# Mutational analysis of a nanobody designed against a DUF4864 protein

The target was a DUF4864 domain-containing protein from Paracoccaceae.

Target sequence: MQVILRAIVLLTLMWPVQATADEAAAREVIQSQLDAFQRDDFEEAFTYASPTIKGLFGTPDRFGQMVMNGYPMIWRPSASRFGVGEPDGDAWIQRVIFEDLRGRTHVAEYTLIETDEGWQINGVTLLPNTGVGT

Starting nanobody (VHH), numbered sequentially along the chain: EVQLVESGGGVVQPGGSLRLSCAASGFTLSEYFMLWYRQAAGIERELIAVIFNIGNTFYVDSVKGRFTISRDNSENTMYLQMNSLRAEDTGLYYCATIRMSSRRDNFVWGQGTLVTVSS

Computed backbone of the complex, before any changes:
């Protein structure tokens, strides 16, 4: 069971580097999709979605319509910044803080998975508003 | 314990109407995107309608103007009102939601309800 525990000491030196690399990759994917939304380039934006999300929405046009209607604060924020990122098993969980055009704050939690195409966005959840940043 | 149960399917003539229901249990329906898909024989499921947690809606072109998605939060139930039905609307209709807070179980699907538009 815990033969791997002795390897953990060696992996602690690798854990900060691996998590930093994964965080940088996750942030780059999210930022690239946000940049594509700014240009209404839903063809490009759809490429960052996982196979599951691609299957759910089917086409870049349909994906774009869903983002514009369901996530306007992600499609056209007045500001965005990265929050806490952390691993969760094989996934990377990344919070992004958005301000919408009315000045309201929304916290989104992105779930990214690693695929043969690289890190891809497998889900986005708007966290409940706790009154911060209104 | 998270479940979606569709009902209201049946046999209807072209031009007829049906109202489908999707009863949710184990979660609060209005906190999530709720979706309707349909599947004709031998074809992949296709998205047809969405009601977003903020209440706005989306329809694919093939059903726009004929189908209306809605919800009743007091009954934790989503509906699909289908008017002006056509033979190509025949298929198994599923409701679904995306559990974005679950990193392993992204979709919850109902069992489907069969709609047959008879010629």

Every gain, loss and unchanged result described here was estimated by computation rather than measured, as were all the structures.

## 1. N53E

The CDR2 mutation N53E was predicted to be strongly advantageous relative to the starting design. The binder's Asn53 had made no consistent contact with the target, whereas Glu53 lay against target Tyr71 and formed a hydrogen bond with it. Glutamate is one methylene longer than asparagine and is a good hydrogen-bond acceptor, which plausibly let it reach and hold the tyrosine. This variant became the reference, the best design so far and the basis for the next step.

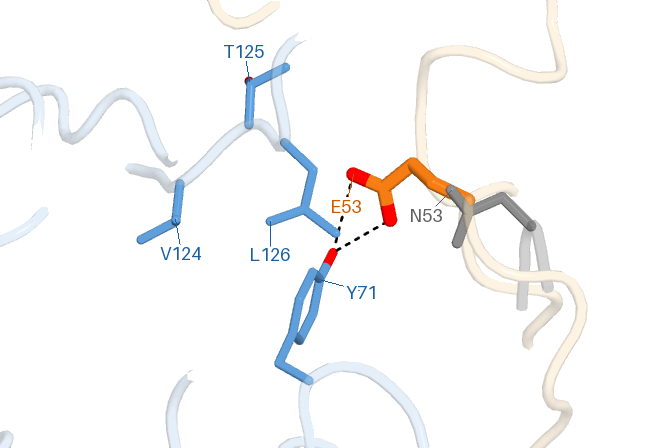
The N53E site, with the old side chain in gray, the new one in orange, and target Tyr71, Val124, Thr125 and Leu126 in blue. Here and below, any dashes link polar atoms that lie close in one sampled model; some don't hold up in repeat predictions, and the text doesn't count them.

## 2. I54P

At the neighbouring position, I54P had a negative predicted effect and was not retained. The binder's Ile54 had rested against target Pro72, while the substituted proline only grazed target Leu126. New contacts from binder Phe33 and Leu47 did not compensate. The cost may have come from losing a branched hydrophobic side chain or from constraining the CDR2 backbone.

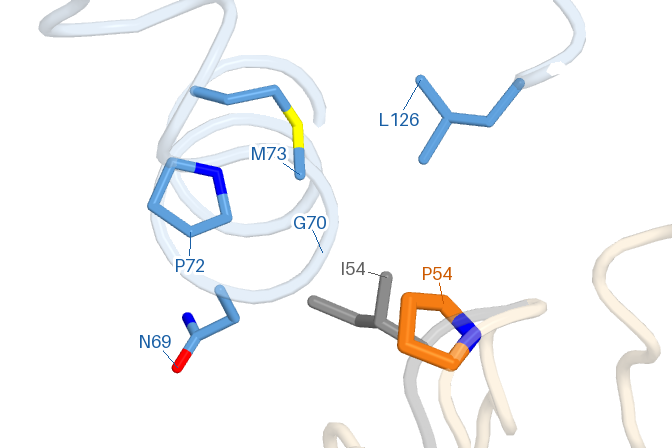
I54P beside target Gly70, Pro72, Met73 and Leu126.

## 3. L35M

L35M, in CDR1, was predicted to be neutral, and the reference was kept. Leucine and methionine both made nonpolar contact with Leu56 in a target helix, suggesting that either medium-sized hydrophobic side chain could fill this space.

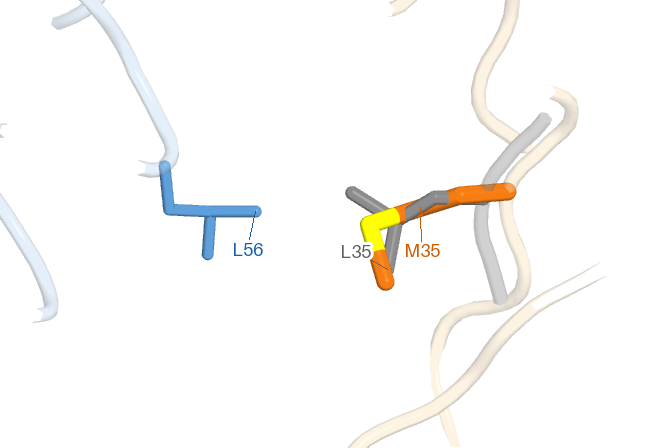
L35M next to target Leu56.

## 4. V50Y and F58P

The paired CDR2 mutations V50Y and F58P came out far behind in the prediction. Binder Tyr50 kept the valine's contact with target Met66, but Pro58 lost the contacts that Phe58 had made with the helical target residues Arg62, Gln65 and Met66. The nanobody also shifted on the target. Removal of the aromatic ring was a plausible cause, although the added bulk at position 50 could also have contributed. Neither mutation was carried forward.

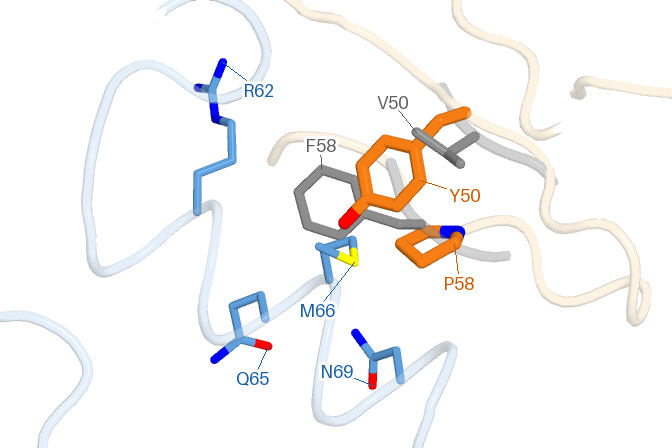
V50Y and F58P with target Arg62, Gln65, Met66 and Asn69.

## 5. M100P

With M100P in CDR3, the nanobody outperformed the reference in silico. Both methionine and proline lay against Gly123 in a target strand, and the new contacts arose further along the loop. Binder Arg103 gained a backbone hydrogen bond with target Asn122, while binder Arg104 gained one with target Thr52 and also touched target Ile113. Proline restricts backbone rotation and may have favored a loop shape suited to this surface. M100P joined N53E in the reference.

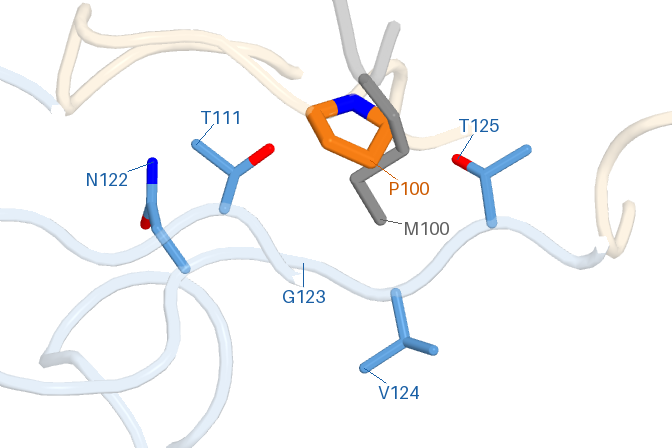
M100P with target Thr111 and the stretch from Asn122 to Thr125.

## 6. F52T and I98H

Together, F52T in CDR2 and I98H in CDR3 were predicted to be beneficial. The binder's smaller Thr52 stayed against target Gly70 and Tyr71 but gave up Met66 and Asn69. Binder His98 preserved the isoleucine's contact with target Leu56, added target Thr52, and formed a hydrogen bond to the backbone of target Asn122, which an isoleucine side chain cannot do.

Elsewhere, binder Glu53 gained a hydrogen bond to the backbone of target Leu126, while binder Asn56 lost its bond to that of target Asn69. The histidine's polar contact, a closer fit of CDR2, or both might have produced the gain; neither mutation was examined alone. Both entered the reference.

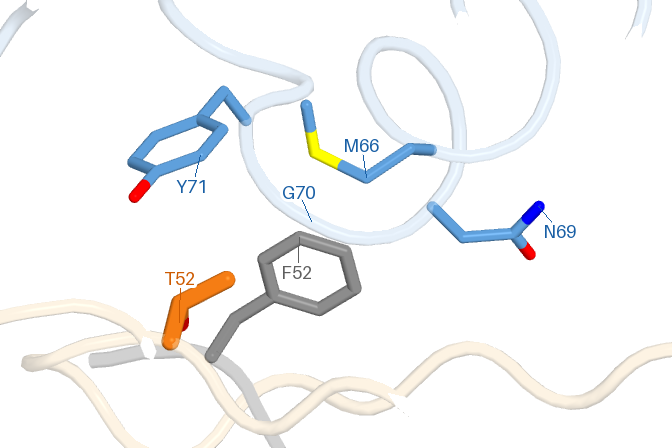
F52T with target Met66, Asn69, Gly70 and Tyr71.

## 7. S102G

The CDR3 mutation S102G was predicted to be tolerated, without improving on the reference. Binder Ser102 had been hydrogen-bonded to target Asp88, whereas glycine made only marginal contact with target Asp88 and Ala91. The bond therefore appeared to contribute little, perhaps because water could satisfy the same groups. Serine was kept.

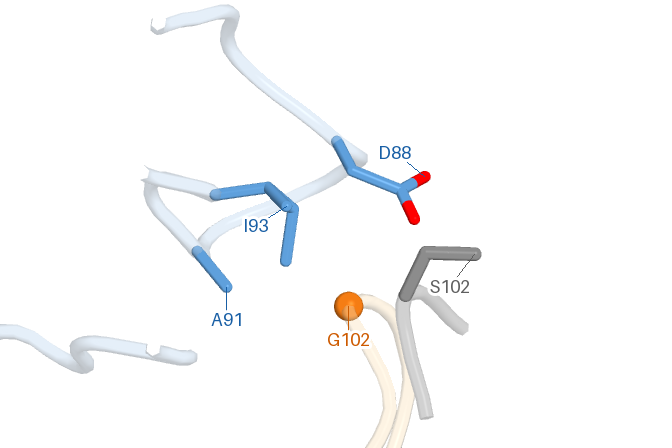
S102G near target Asp88, Ala91 and Ile93.

## 8. E53N

Restoring the original residue through E53N was predicted to be severely damaging. Binder Asn53 still bonded to the backbone of target Leu126, but both the hydrogen bond and the close contact with target Tyr71 disappeared. Together with step 1, this pointed to the tyrosine interaction as the likely source of the glutamate's advantage. Glu53 remained in the reference.

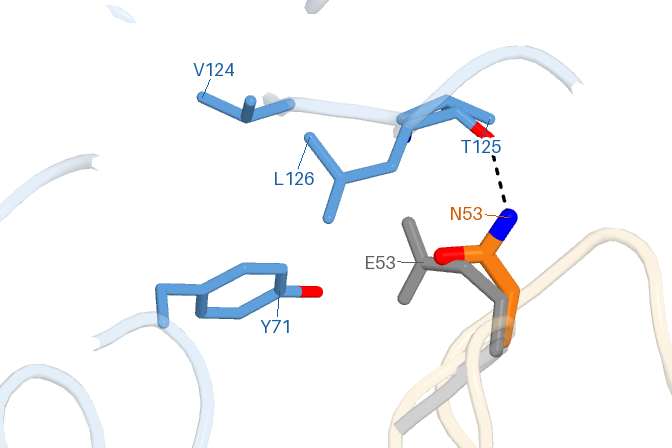
E53N with target Tyr71, Val124, Thr125 and Leu126.

## 9. I54V

I54V came out level with the reference in the prediction and was not adopted. By this stage binder Ile54 lay against target Leu126, and valine did the same. Set beside the proline result, this suggested that a branched aliphatic residue suited the position, with little dependence on its length.

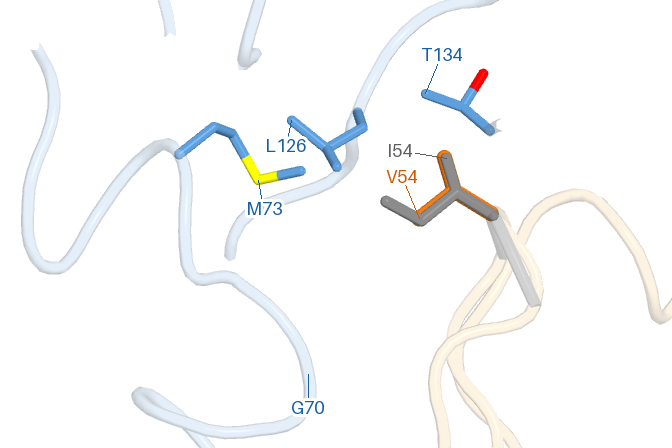
I54V with target Gly70, Met73, Leu126 and Thr134.

## 10. S102D

The predicted effect of S102D was negligible, so the reference stood. Binder Asp102 lost the serine's hydrogen bond to target Asp88 and found no lasting partner. Two carboxylates would be expected to repel, but their separation carried no evident cost, consistent with the glycine result in step 7.

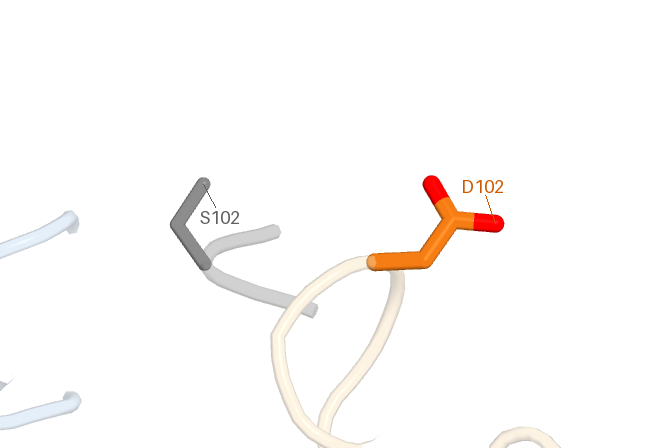
S102D, with the old binder superimposed on the new pose and no target residue near enough to be drawn.

## 11. N56S

The CDR2 variant N56S underperformed in silico and was set aside. In the reference, binder Asn56 touched target Gly70 and formed a hydrogen bond to its backbone. Serine preserved the contact but not the bond, probably because its shorter side chain could not place a donor where the amide had been.

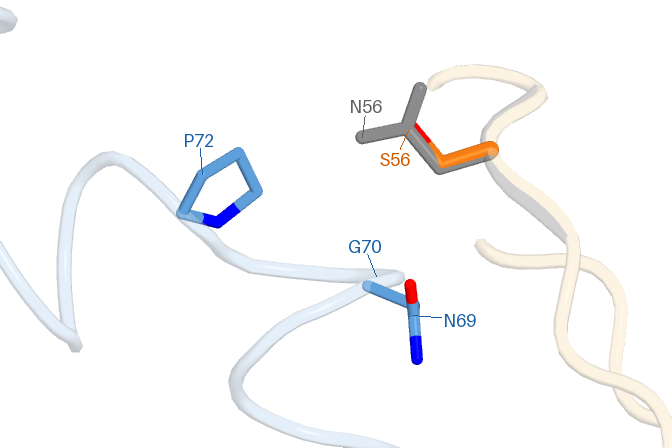
N56S beside target Asn69, Gly70 and Pro72.

## 12. T52R

A large negative effect was predicted for T52R in the binder's CDR2. Arginine retained the threonine's contacts with target Gly70 and Tyr71, added a hydrogen bond to the Gly70 backbone and reached target Leu126. However, binder Glu53 no longer lay closely against Tyr71, and binder Leu47 and Val50 lost contact with target Arg62 and Met66, respectively. The long, positively charged side chain may have gained its own contacts at the expense of more useful ones. Threonine was retained.

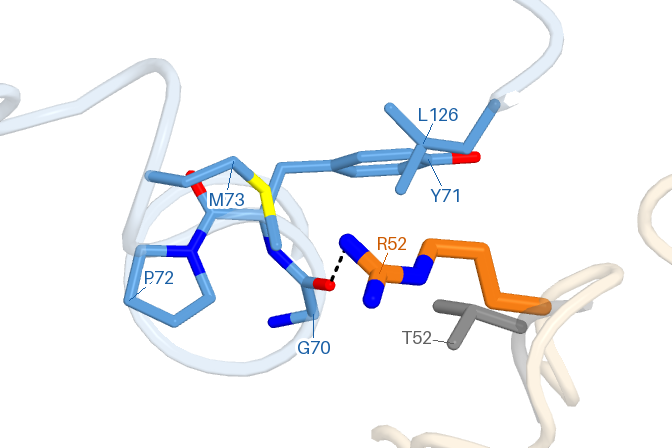
T52R among target Gly70, Tyr71, Pro72, Met73 and Leu126.

## 13. N56M

N56M was predicted to be highly deleterious and was discarded. Binder Met56 touched both Gly70 and Pro72 of the target but, like serine, lacked the hydrogen bond to the Gly70 backbone. Extra nonpolar contact thus seemed a poor substitute for the amide. The contacts did not explain why the penalty exceeded that for serine.

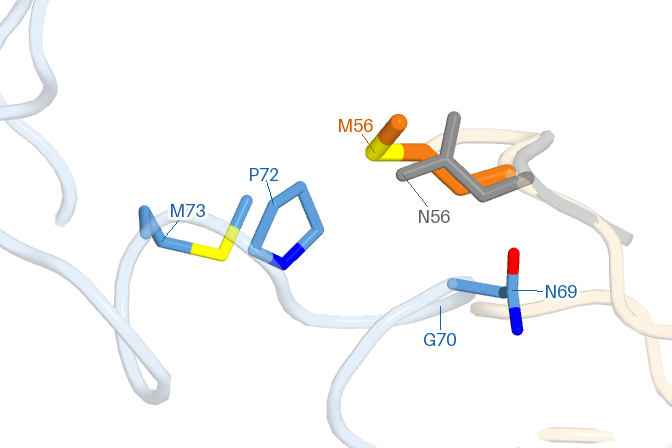
N56M with target Asn69, Gly70, Pro72 and Met73.

## 14. Y32F

In CDR1, Y32F made no appreciable difference to the prediction. Either aromatic ring only brushed target Thr125, so the tyrosine hydroxyl appeared to have little role at the interface. The reference kept Tyr32.

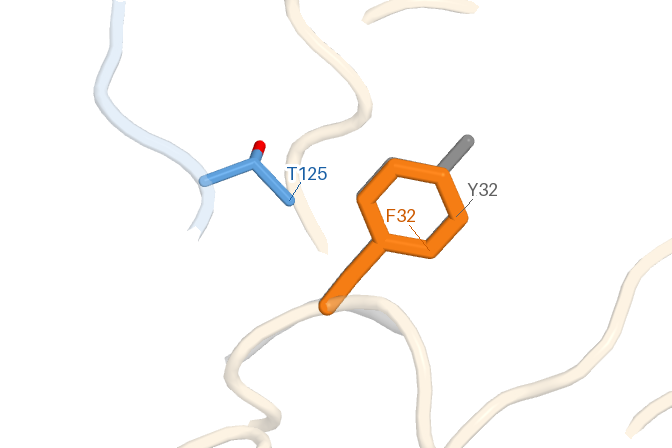
Y32F near target Thr125.

## 15. F33I

F33I, also in CDR1, performed about as well as the reference in silico. Binder Phe33 had rested on target Leu56 and Phe57, whereas isoleucine made only slight contact with target Phe57, Met66 and Tyr71. New contacts from binder Glu53 to target Thr125 and from binder Phe58 to target Asn69 may have offset the loss. The mutation was not carried forward.

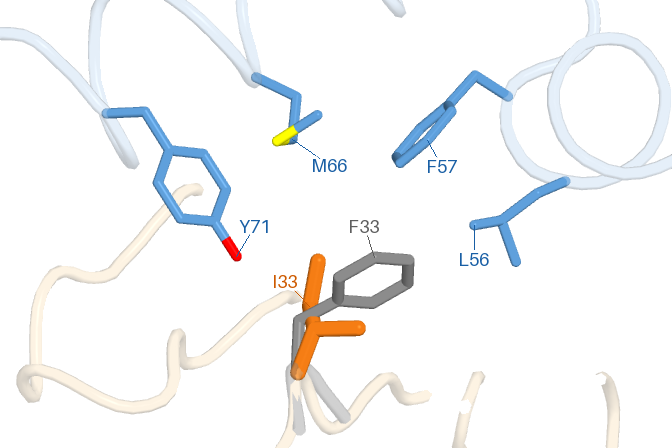
F33I with target Leu56, Phe57, Met66 and Tyr71.

## 16. F58Y

A neutral outcome was predicted for F58Y, leaving the reference unchanged. Binder Tyr58 covered target Arg62, Gln65 and Met66 as phenylalanine had, and additionally reached target Asn69. The shared ring probably supplied what mattered along this helix, since the extra contact brought no clear benefit.

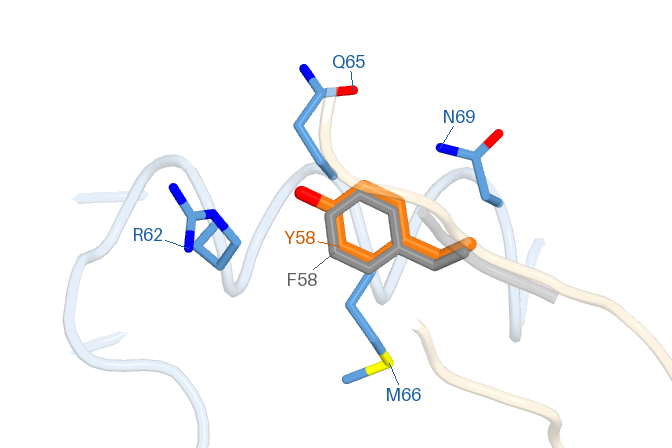
F58Y alongside target Arg62, Gln65, Met66 and Asn69.

## 17. E53K

The charge reversal E53K fell far behind the reference in the prediction and was rejected. Binder Glu53 had formed hydrogen bonds with target Tyr71 and the backbone of target Leu126. The lysine variant could not be placed reliably on the target, so its contacts could not be interpreted. Because lysine is long but its charged amine cannot accept hydrogen bonds, and asparagine is an acceptor but short, the position seemed to need the reach and carboxylate of glutamate together.

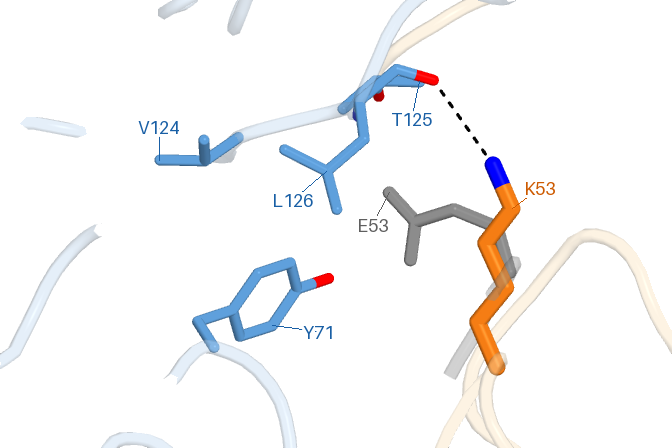
E53K with target Tyr71, Val124, Thr125 and Leu126.

## 18. E31P

The CDR1 mutation E31P was predicted to be tolerated, with no advantage, and was not adopted. Glutamate and proline each made only glancing contact with target Thr125. At this peripheral site, neither charge nor backbone restriction appeared to matter much.

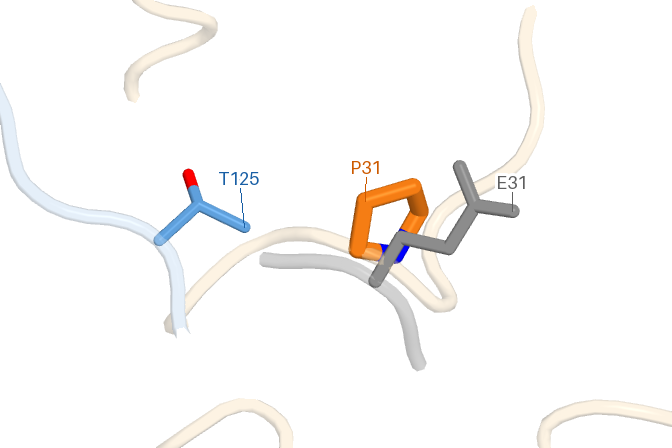
E31P near target Thr125.

## The resulting design and the preferences of the target

The best design was the reference established in step 6, carrying F52T, N53E, I98H and M100P. It came out far ahead of the starting nanobody in the prediction, and its interface was modelled with confidence.

Final sequence: EVQLVESGGGVVQPGGSLRLSCAASGFTLSEYFMLWYRQAAGIERELIAVITEIGNTFYVDSVKGRFTISRDNSENTMYLQMNSLRAEDTGLYYCATHRPSSRRDNFVWGQGTLVTVSS

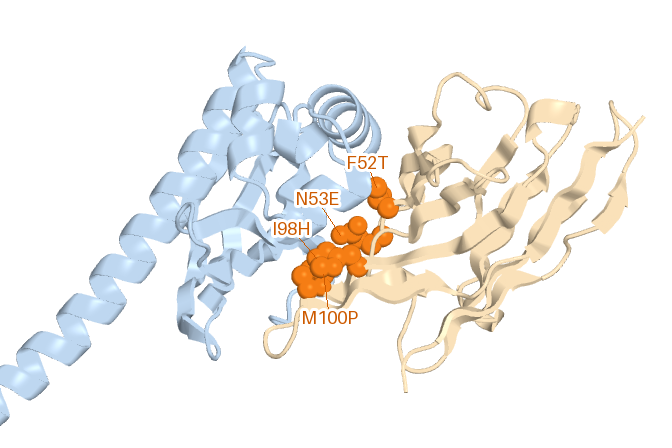
The whole final complex, with the target in pale blue, the binder in pale orange and the side chains that differ from the start as orange spheres.

The predictions most clearly favored well-placed polar groups in CDR2: glutamate at binder position 53, bonded to target Tyr71 and the Leu126 backbone, and asparagine at position 56, bonded to the backbone of target Gly70. Around these, they favored a compact threonine at binder position 52, isoleucine or valine at 54, and an aromatic ring at 58 along the target helix bearing Arg62, Gln65 and Met66.

In CDR3, proline was favored at position 100, against target Gly123. Binder His98 reached the backbone of the same strand, although its benefit was seen only together with F52T. Binder Phe33, Leu35, Leu47 and Phe107 covered the hydrophobic target pair Leu56 and Phe57, with other nonpolar residues tolerated at 33 and 35, and framework Tyr37 bonded to the backbone of target Leu56. Binder positions 31, 32 and 102 were indifferent to the substitutions tried.

The predictions argued against asparagine or lysine at binder position 53, serine or methionine at 56, arginine at 52, proline at 54, and V50Y combined with F58P. Overall, they favored preserving the hydrogen bonds to target Gly70 and Tyr71 over adding longer side chains that merely touched more of the surface.